Side-chain substitutions in a minibinder against the RimO N-terminal domain

The target is the MTTase N-terminal domain of the ribosomal protein uS12 methylthiotransferase RimO from Aliarcobacter butzleri: KTLHMVSLGCTKNLVDSEVMLGRLSDYQLTDDAQNADVIIVNTCGFIDSAKQESINTILSLHEDRKNESVLVMAGCLSERYKEELQKELPEIDVFTGVGDYDRIDELVNEKRS

The starting design is a 90-residue minibinder: MSRELRRAVRQHRVVLRLSGIEPKQLEALMRLIASAYDEYKRRSGLSAKDVIFSISTEILRIYRENPGFDASDPEDFRAAFEEILRRLLQ

The site is mostly helical. Target I55, L59, L77, Y81, L85 and L89 provide nonpolar surface, next to the polar Q52 and N56 and the acidic D48, E63, D64, E88 and E91. Binder helix 1 runs across the site from R3 to L18, while helix 3 meets target D48, Q52 and N56. All structures and substitution effects are computed, not measured. Each mutant is made from, and compared with, the best design so far, called the working design.

If K49F is applied to the binder, binding is predicted to fall sharply. K49, in helix 3, only grazes target N56, whereas phenylalanine packs against it. Binder F53 loses its contact with that asparagine, R7 trades packing on it for a hydrogen bond, and R3 stops packing against target E63. The ring may disturb its neighbours more than it helps.

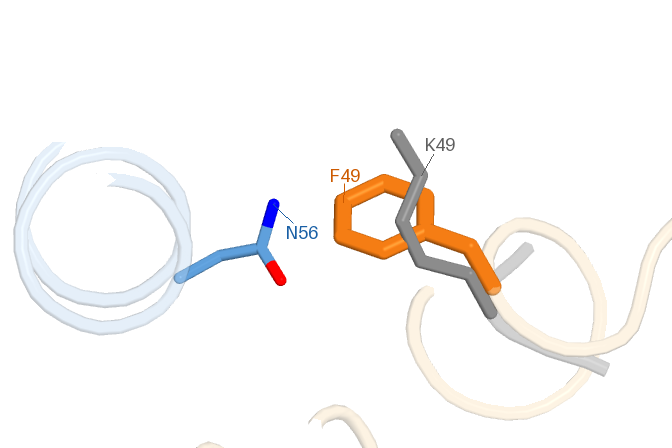
Binder K49F, with the old side chain in gray, the new one in orange and target N56 in blue. In every panel, a dashed line is a polar contact in that particular model; the description keeps to bonds found in a majority of the models.

The L18H mutant is predicted to be strongly affinity-reducing. L18, in helix 1, sits against target L77, Y81 and L85, and with histidine the binder cannot be placed reliably. A polar ring probably suits this hydrophobic patch poorly.

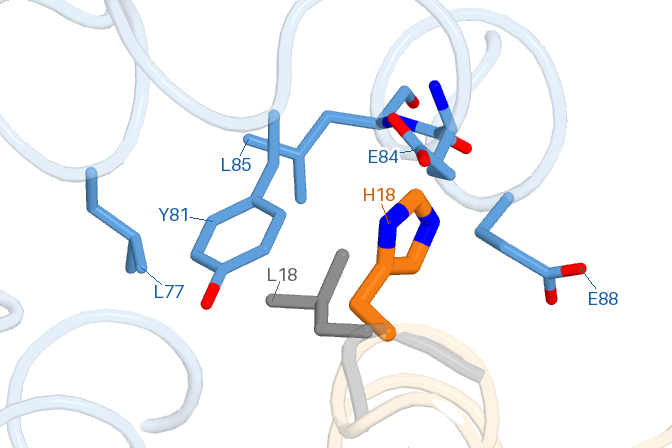
L18H laid onto the earlier design's pose, with target L77, Y81, E84, L85 and E88.

Due to Q11N, the modelled interaction is reinforced. In helix 1, Q11 packs against target Q52, I55 and N56. Asparagine keeps the first two contacts and hydrogen-bonds to the backbone of target Q52, while the binder's F53 backbone gains a hydrogen bond to the same residue. The shorter amide seems to fit better, outweighing some packing lost by R3 and V15. Q11N becomes the working design.

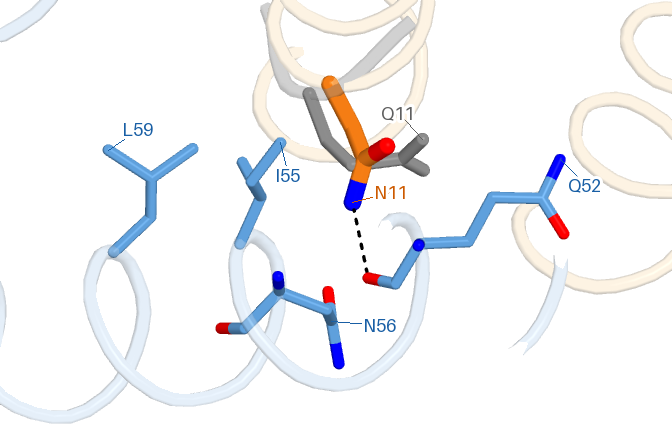
Q11N with target Q52, I55, N56 and L59.

For the K49Y mutant, the interface is predicted to bind far worse. Tyrosine turns a marginal contact with target N56 into packing. Despite a few gains elsewhere, binder F53 loses both its contact with target N56 and its backbone hydrogen bond to target Q52. Both aromatic residues tried at position 49 thus appear to compete with F53.

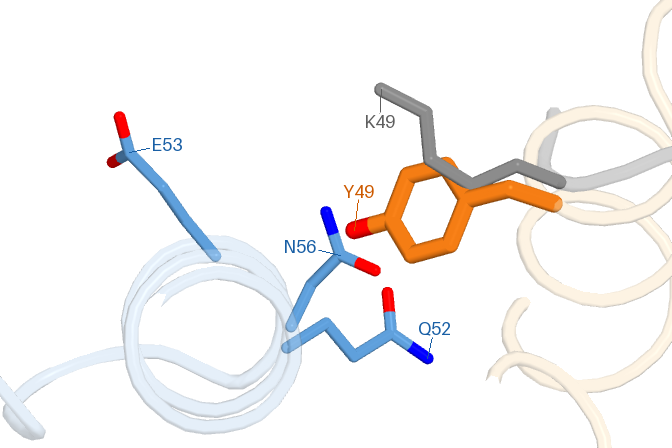
K49Y with target Q52, E53 and N56.

One would expect L60F to bind much more weakly than the working design. Leucine and phenylalanine at this helix 3 position both lie against target D48, and binder V15 regains packing with target K51. The contacts do not explain the loss.

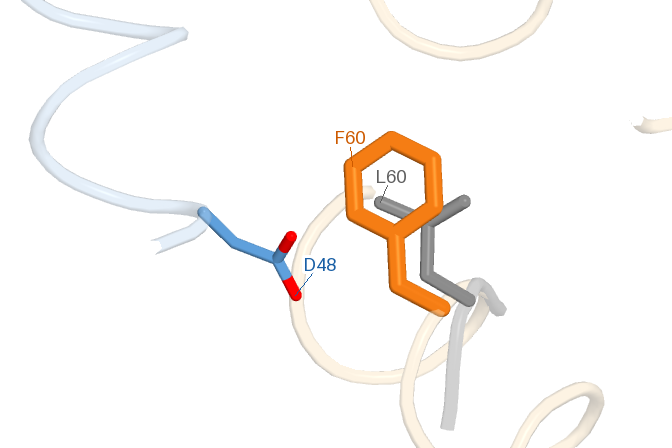
L60F with target D48.

If L60Q is applied, predicted binding drops steeply. Glutamine only brushes target D48 and Q52, giving up leucine's packing on the aspartate. Also lost are the R17 salt bridge to target E88, the L18 contact with target L77 and the F53 hydrogen bond to target Q52. Together with L60F, this suggests that both the size and the nonpolar character of leucine matter.

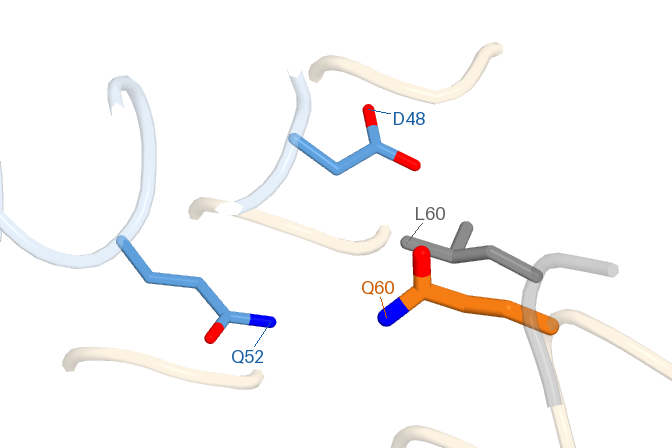
L60Q with target D48 and Q52.

The R10K/S56L mutant is classed by prediction as strongly affinity-reducing. R10, in helix 1, packs against target L59, hydrogen-bonds to the backbone of target E88 and forms a salt bridge with target E91. S56, in helix 3, hardly reaches target Q52. The mutant has no dependable bound structure. Lysine may fail to reproduce arginine's network, or leucine may crowd the interface, but the two effects cannot be separated.

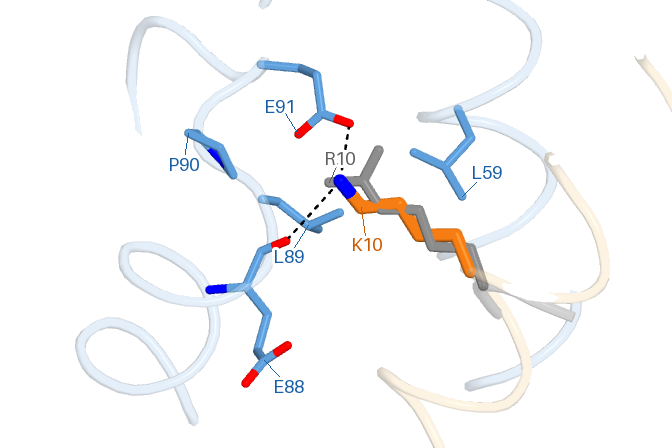
R10K with target L59, E88, L89, P90 and E91.

Due to R17D, the computed interaction is severely undermined. R17, in helix 1, lies along target E88 and forms a salt bridge with it, whereas the mutant's placement is uncertain. Aspartate would bring a negative charge near that glutamate, making repulsion a likely cause.

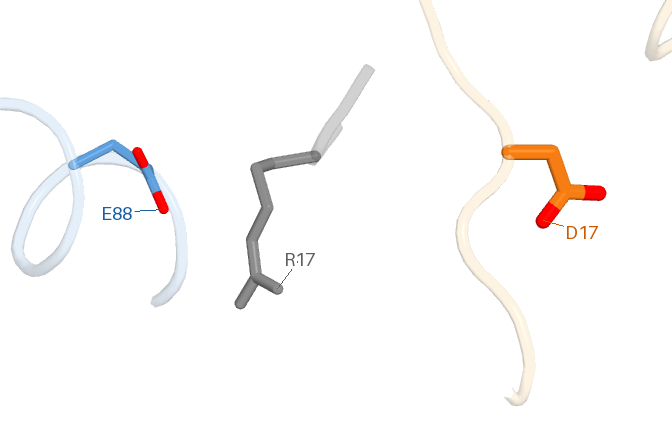
R17D laid onto the earlier design's pose, with target E88.

For R10H/T57Y, the modelled interface binds far worse. Histidine is shorter than arginine and mostly uncharged, so it may not sustain the links to target L59, E88 and E91. Tyrosine adds bulk in helix 3, where T57 only skims target Q52. No reliable arrangement of the complex emerges, and neither substitution can be blamed alone.

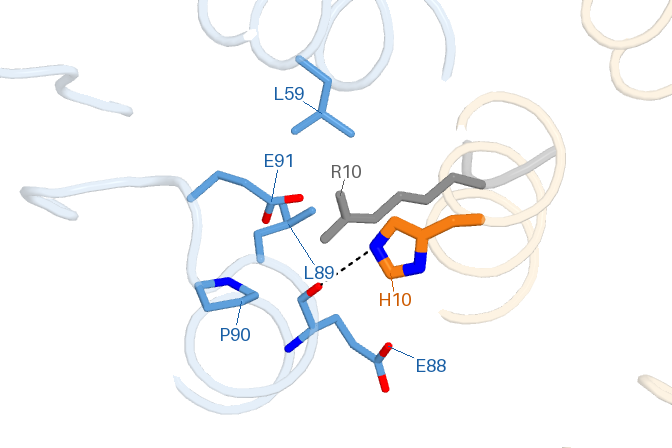
R10H with target L59, E88, L89, P90 and E91.

One would expect V15R to hold the target much less tightly. V15, in helix 1, lightly touches target K51, Q52 and I55. Arginine packs against target Q52 and reaches target D48 for a salt bridge. However, binder R13 replaces R17 in the salt bridge to target E88, L18 leaves target L77, and F53 loses its hydrogen bond. The new ion pair appears to come at the expense of the overall fit.

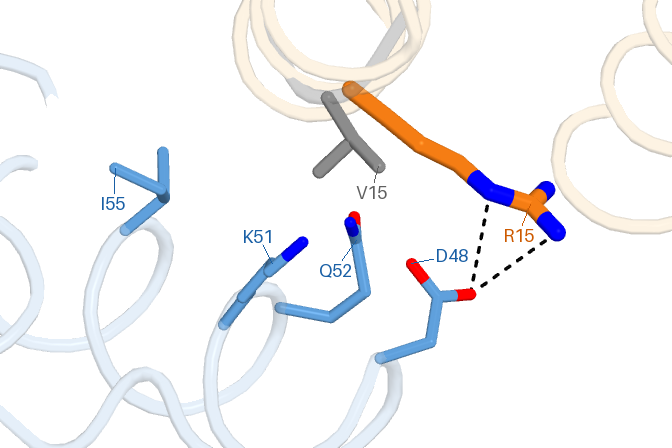
V15R with target D48, K51, Q52 and I55.

If R3F is introduced, binding is predicted to decline greatly. In the working design, R3, near the start of helix 1, forms salt bridges with target E63 and D64. Phenylalanine makes only a glancing contact with the glutamate. Nothing else changes, which points to the lost charge pairing as the cause.

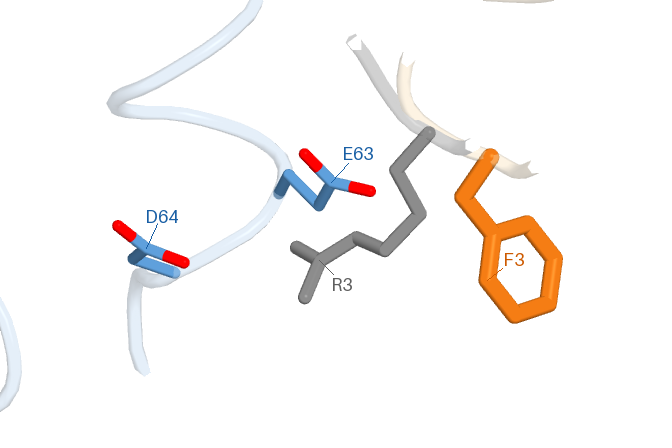
R3F with target E63 and D64.

The R7E/V14I mutant is computed to be strongly affinity-reducing. In helix 1, R7 rests on target N56, L59 and S60 and pairs with target E63, while V14 packs against target I55 and E88. The mutant finds no well-defined position on the target. Charge reversal beside a glutamate is a plausible cause, though the larger isoleucine may also contribute.

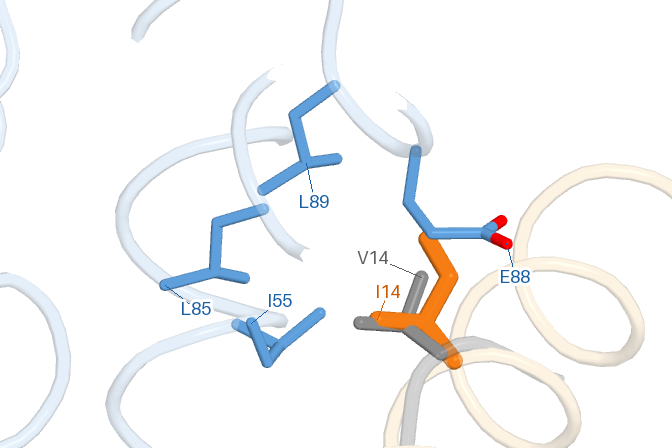
V14I with target I55, L85, E88 and L89.

Due to R10V, the predicted interaction is greatly weakened. Valine retains packing with target L59 but cannot make the hydrogen bond to target E88 or the salt bridge to target E91. New contacts from binder R7, R13 and V14 do not compensate, suggesting that position 10 depends on arginine's polar tip.

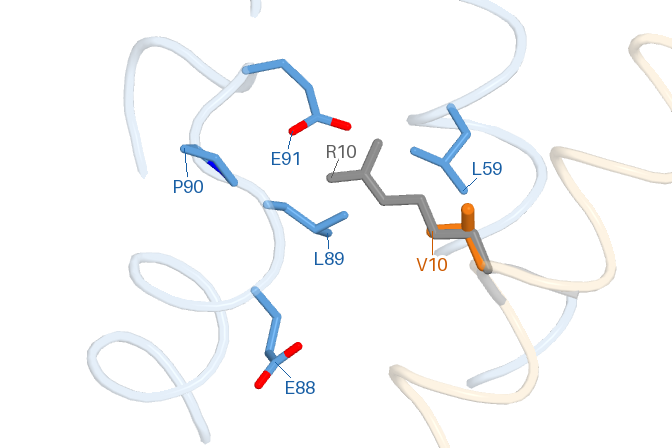
R10V with target L59, E88, L89, P90 and E91.

For R17K, the interface is predicted to bind about as well as before. Lysine preserves both the packing and the salt bridge with target E88, while binder L18 exchanges a contact with target L77 for one with target E84. Set beside R17D, this suggests that positive charge matters more here than the particular side chain. The working design keeps R17.

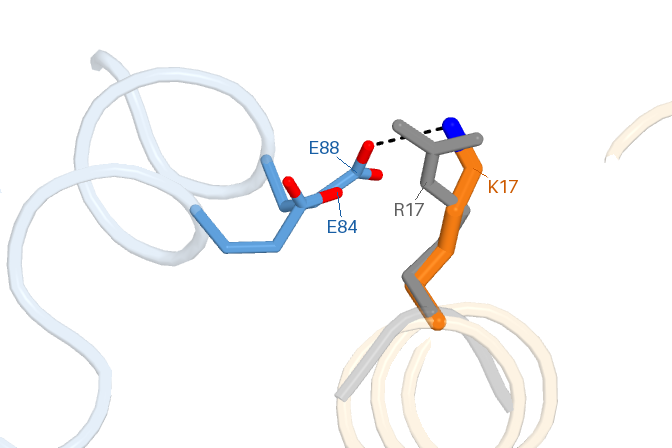
R17K with target E84 and E88.

One would expect R3E/F53L to bind far more weakly. Glutamate replaces the arginine that pairs with target E63 and D64, and leucine replaces the helix 3 ring that covers target Q52 and N56. The mutant cannot be positioned with confidence. Repulsion, reduced packing or both could be responsible.

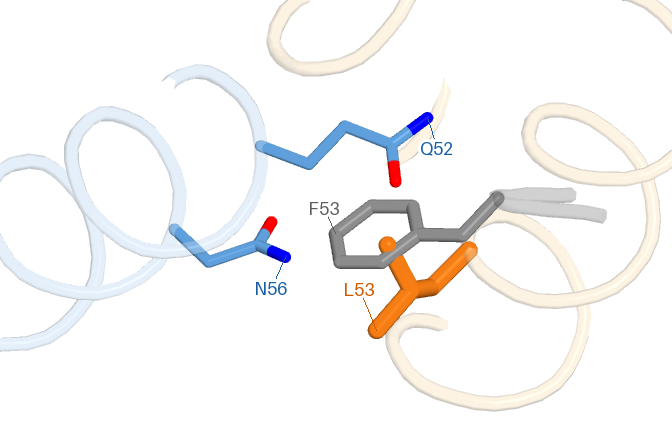
F53L with target Q52 and N56.

If F53D is applied, computed binding falls sharply. Aspartate makes no lasting contact with the target, so the packing against target Q52 and N56 and the backbone hydrogen bond disappear. Helix 1 contacts also rearrange, with N11 shifting its packing from target Q52 to N56 and R17 losing its salt bridge. A small charged residue apparently cannot replace the ring's broad surface.

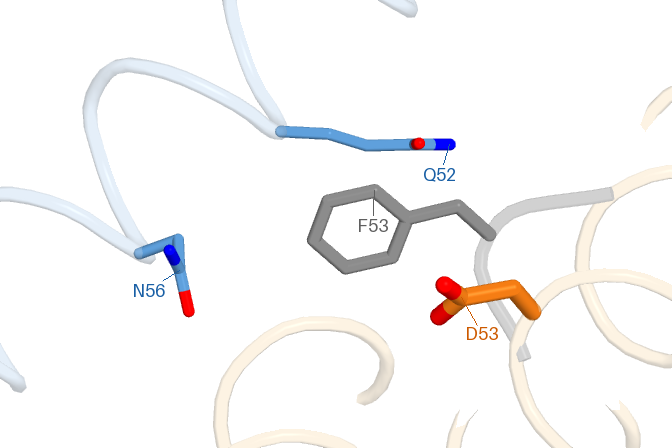
F53D with target Q52 and N56.

The S56T/F69L mutant is predicted to be affinity-enhancing. Threonine in helix 3, like the serine before it, only grazes target Q52, and loop position 69 has no persistent target contact with either side chain. The contacts do not explain the gain, and neither substitution can be credited alone. Both join Q11N in the working design.

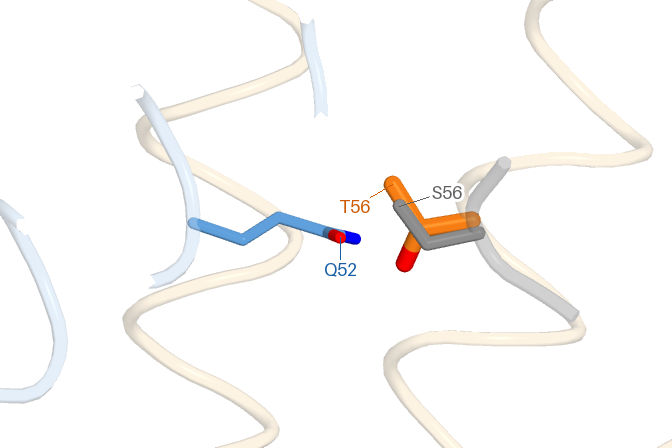
S56T with target Q52.

Due to N11L, the modelled interaction is badly undermined. Leucine packs against target Q52, I55 and N56 but cannot make asparagine's hydrogen bond to the target backbone. Binder F53 also loses its hydrogen bond to target Q52 and its contact with target N56. As with the original glutamine, wider packing seems to be worth less than these hydrogen bonds.

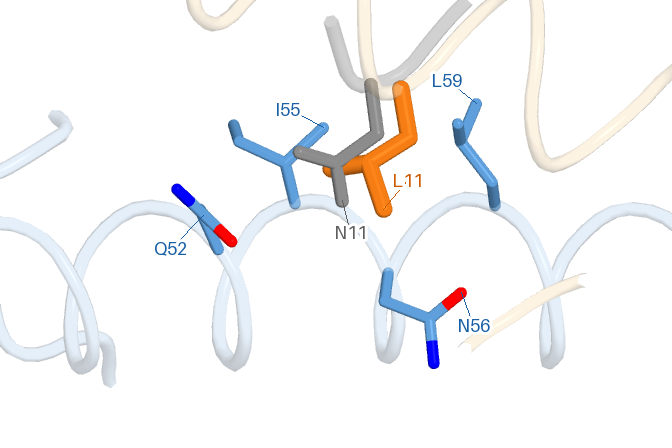
N11L with target Q52, I55, N56 and L59.

One would expect V15M to bind about as tightly as the working design. There, V15 packs against target K51 and Q52. Methionine adds contacts with target D48 and I55, while binder L18 loses target L77, so the changes may offset each other. V15M is not carried forward.

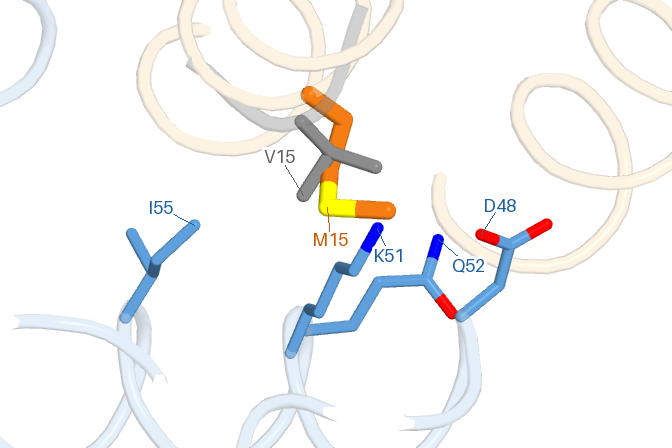
V15M with target D48, K51, Q52 and I55.

The best design overall is Q11N/S56T/F69L, which has a confidently modelled interface and is predicted to bind far better than the starting design: MSRELRRAVRNHRVVLRLSGIEPKQLEALMRLIASAYDEYKRRSGLSAKDVIFSITTEILRIYRENPGLDASDPEDFRAAFEEILRRLLQ

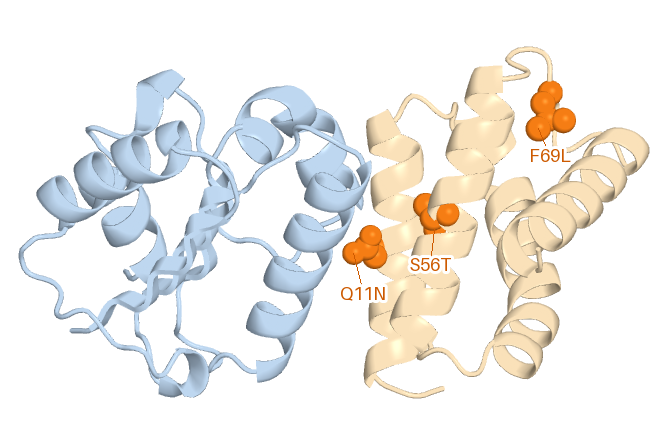
The final complex, with the target in pale blue, the binder in pale orange and the side chains that differ from the start as orange spheres.

The predictions favor a binder whose helix 1 presents positive charges to the target's acidic residues. R3 pairs with target E63 and D64, R7 with target E63, and R10 with target E91 while also bonding to the target E88 backbone. Position 17 accepts arginine or lysine beside target E88, although R13 supplies that salt bridge in the final design. Nonpolar residues complete this face, with V14 against target I55 and L89, L18 against target L77, Y81 and L85, and valine or methionine at position 15.

Around target Q52, the predictions favor asparagine at binder position 11 and phenylalanine at 53, each contributing packing and a hydrogen bond. Near target D48, the favored design retains L60 and the R64 salt bridge. T56 and L69 are favored as a pair, for reasons the contacts do not show. The changes to avoid are those that remove or reverse the positive charges on helix 1, put polar residues at 18 or 53, give up the hydrogen bond at 11, or introduce an aromatic ring at 49, phenylalanine or glutamine at 60, or arginine at 15. An added contact does not by itself improve predicted binding, particularly when existing ones are lost with it.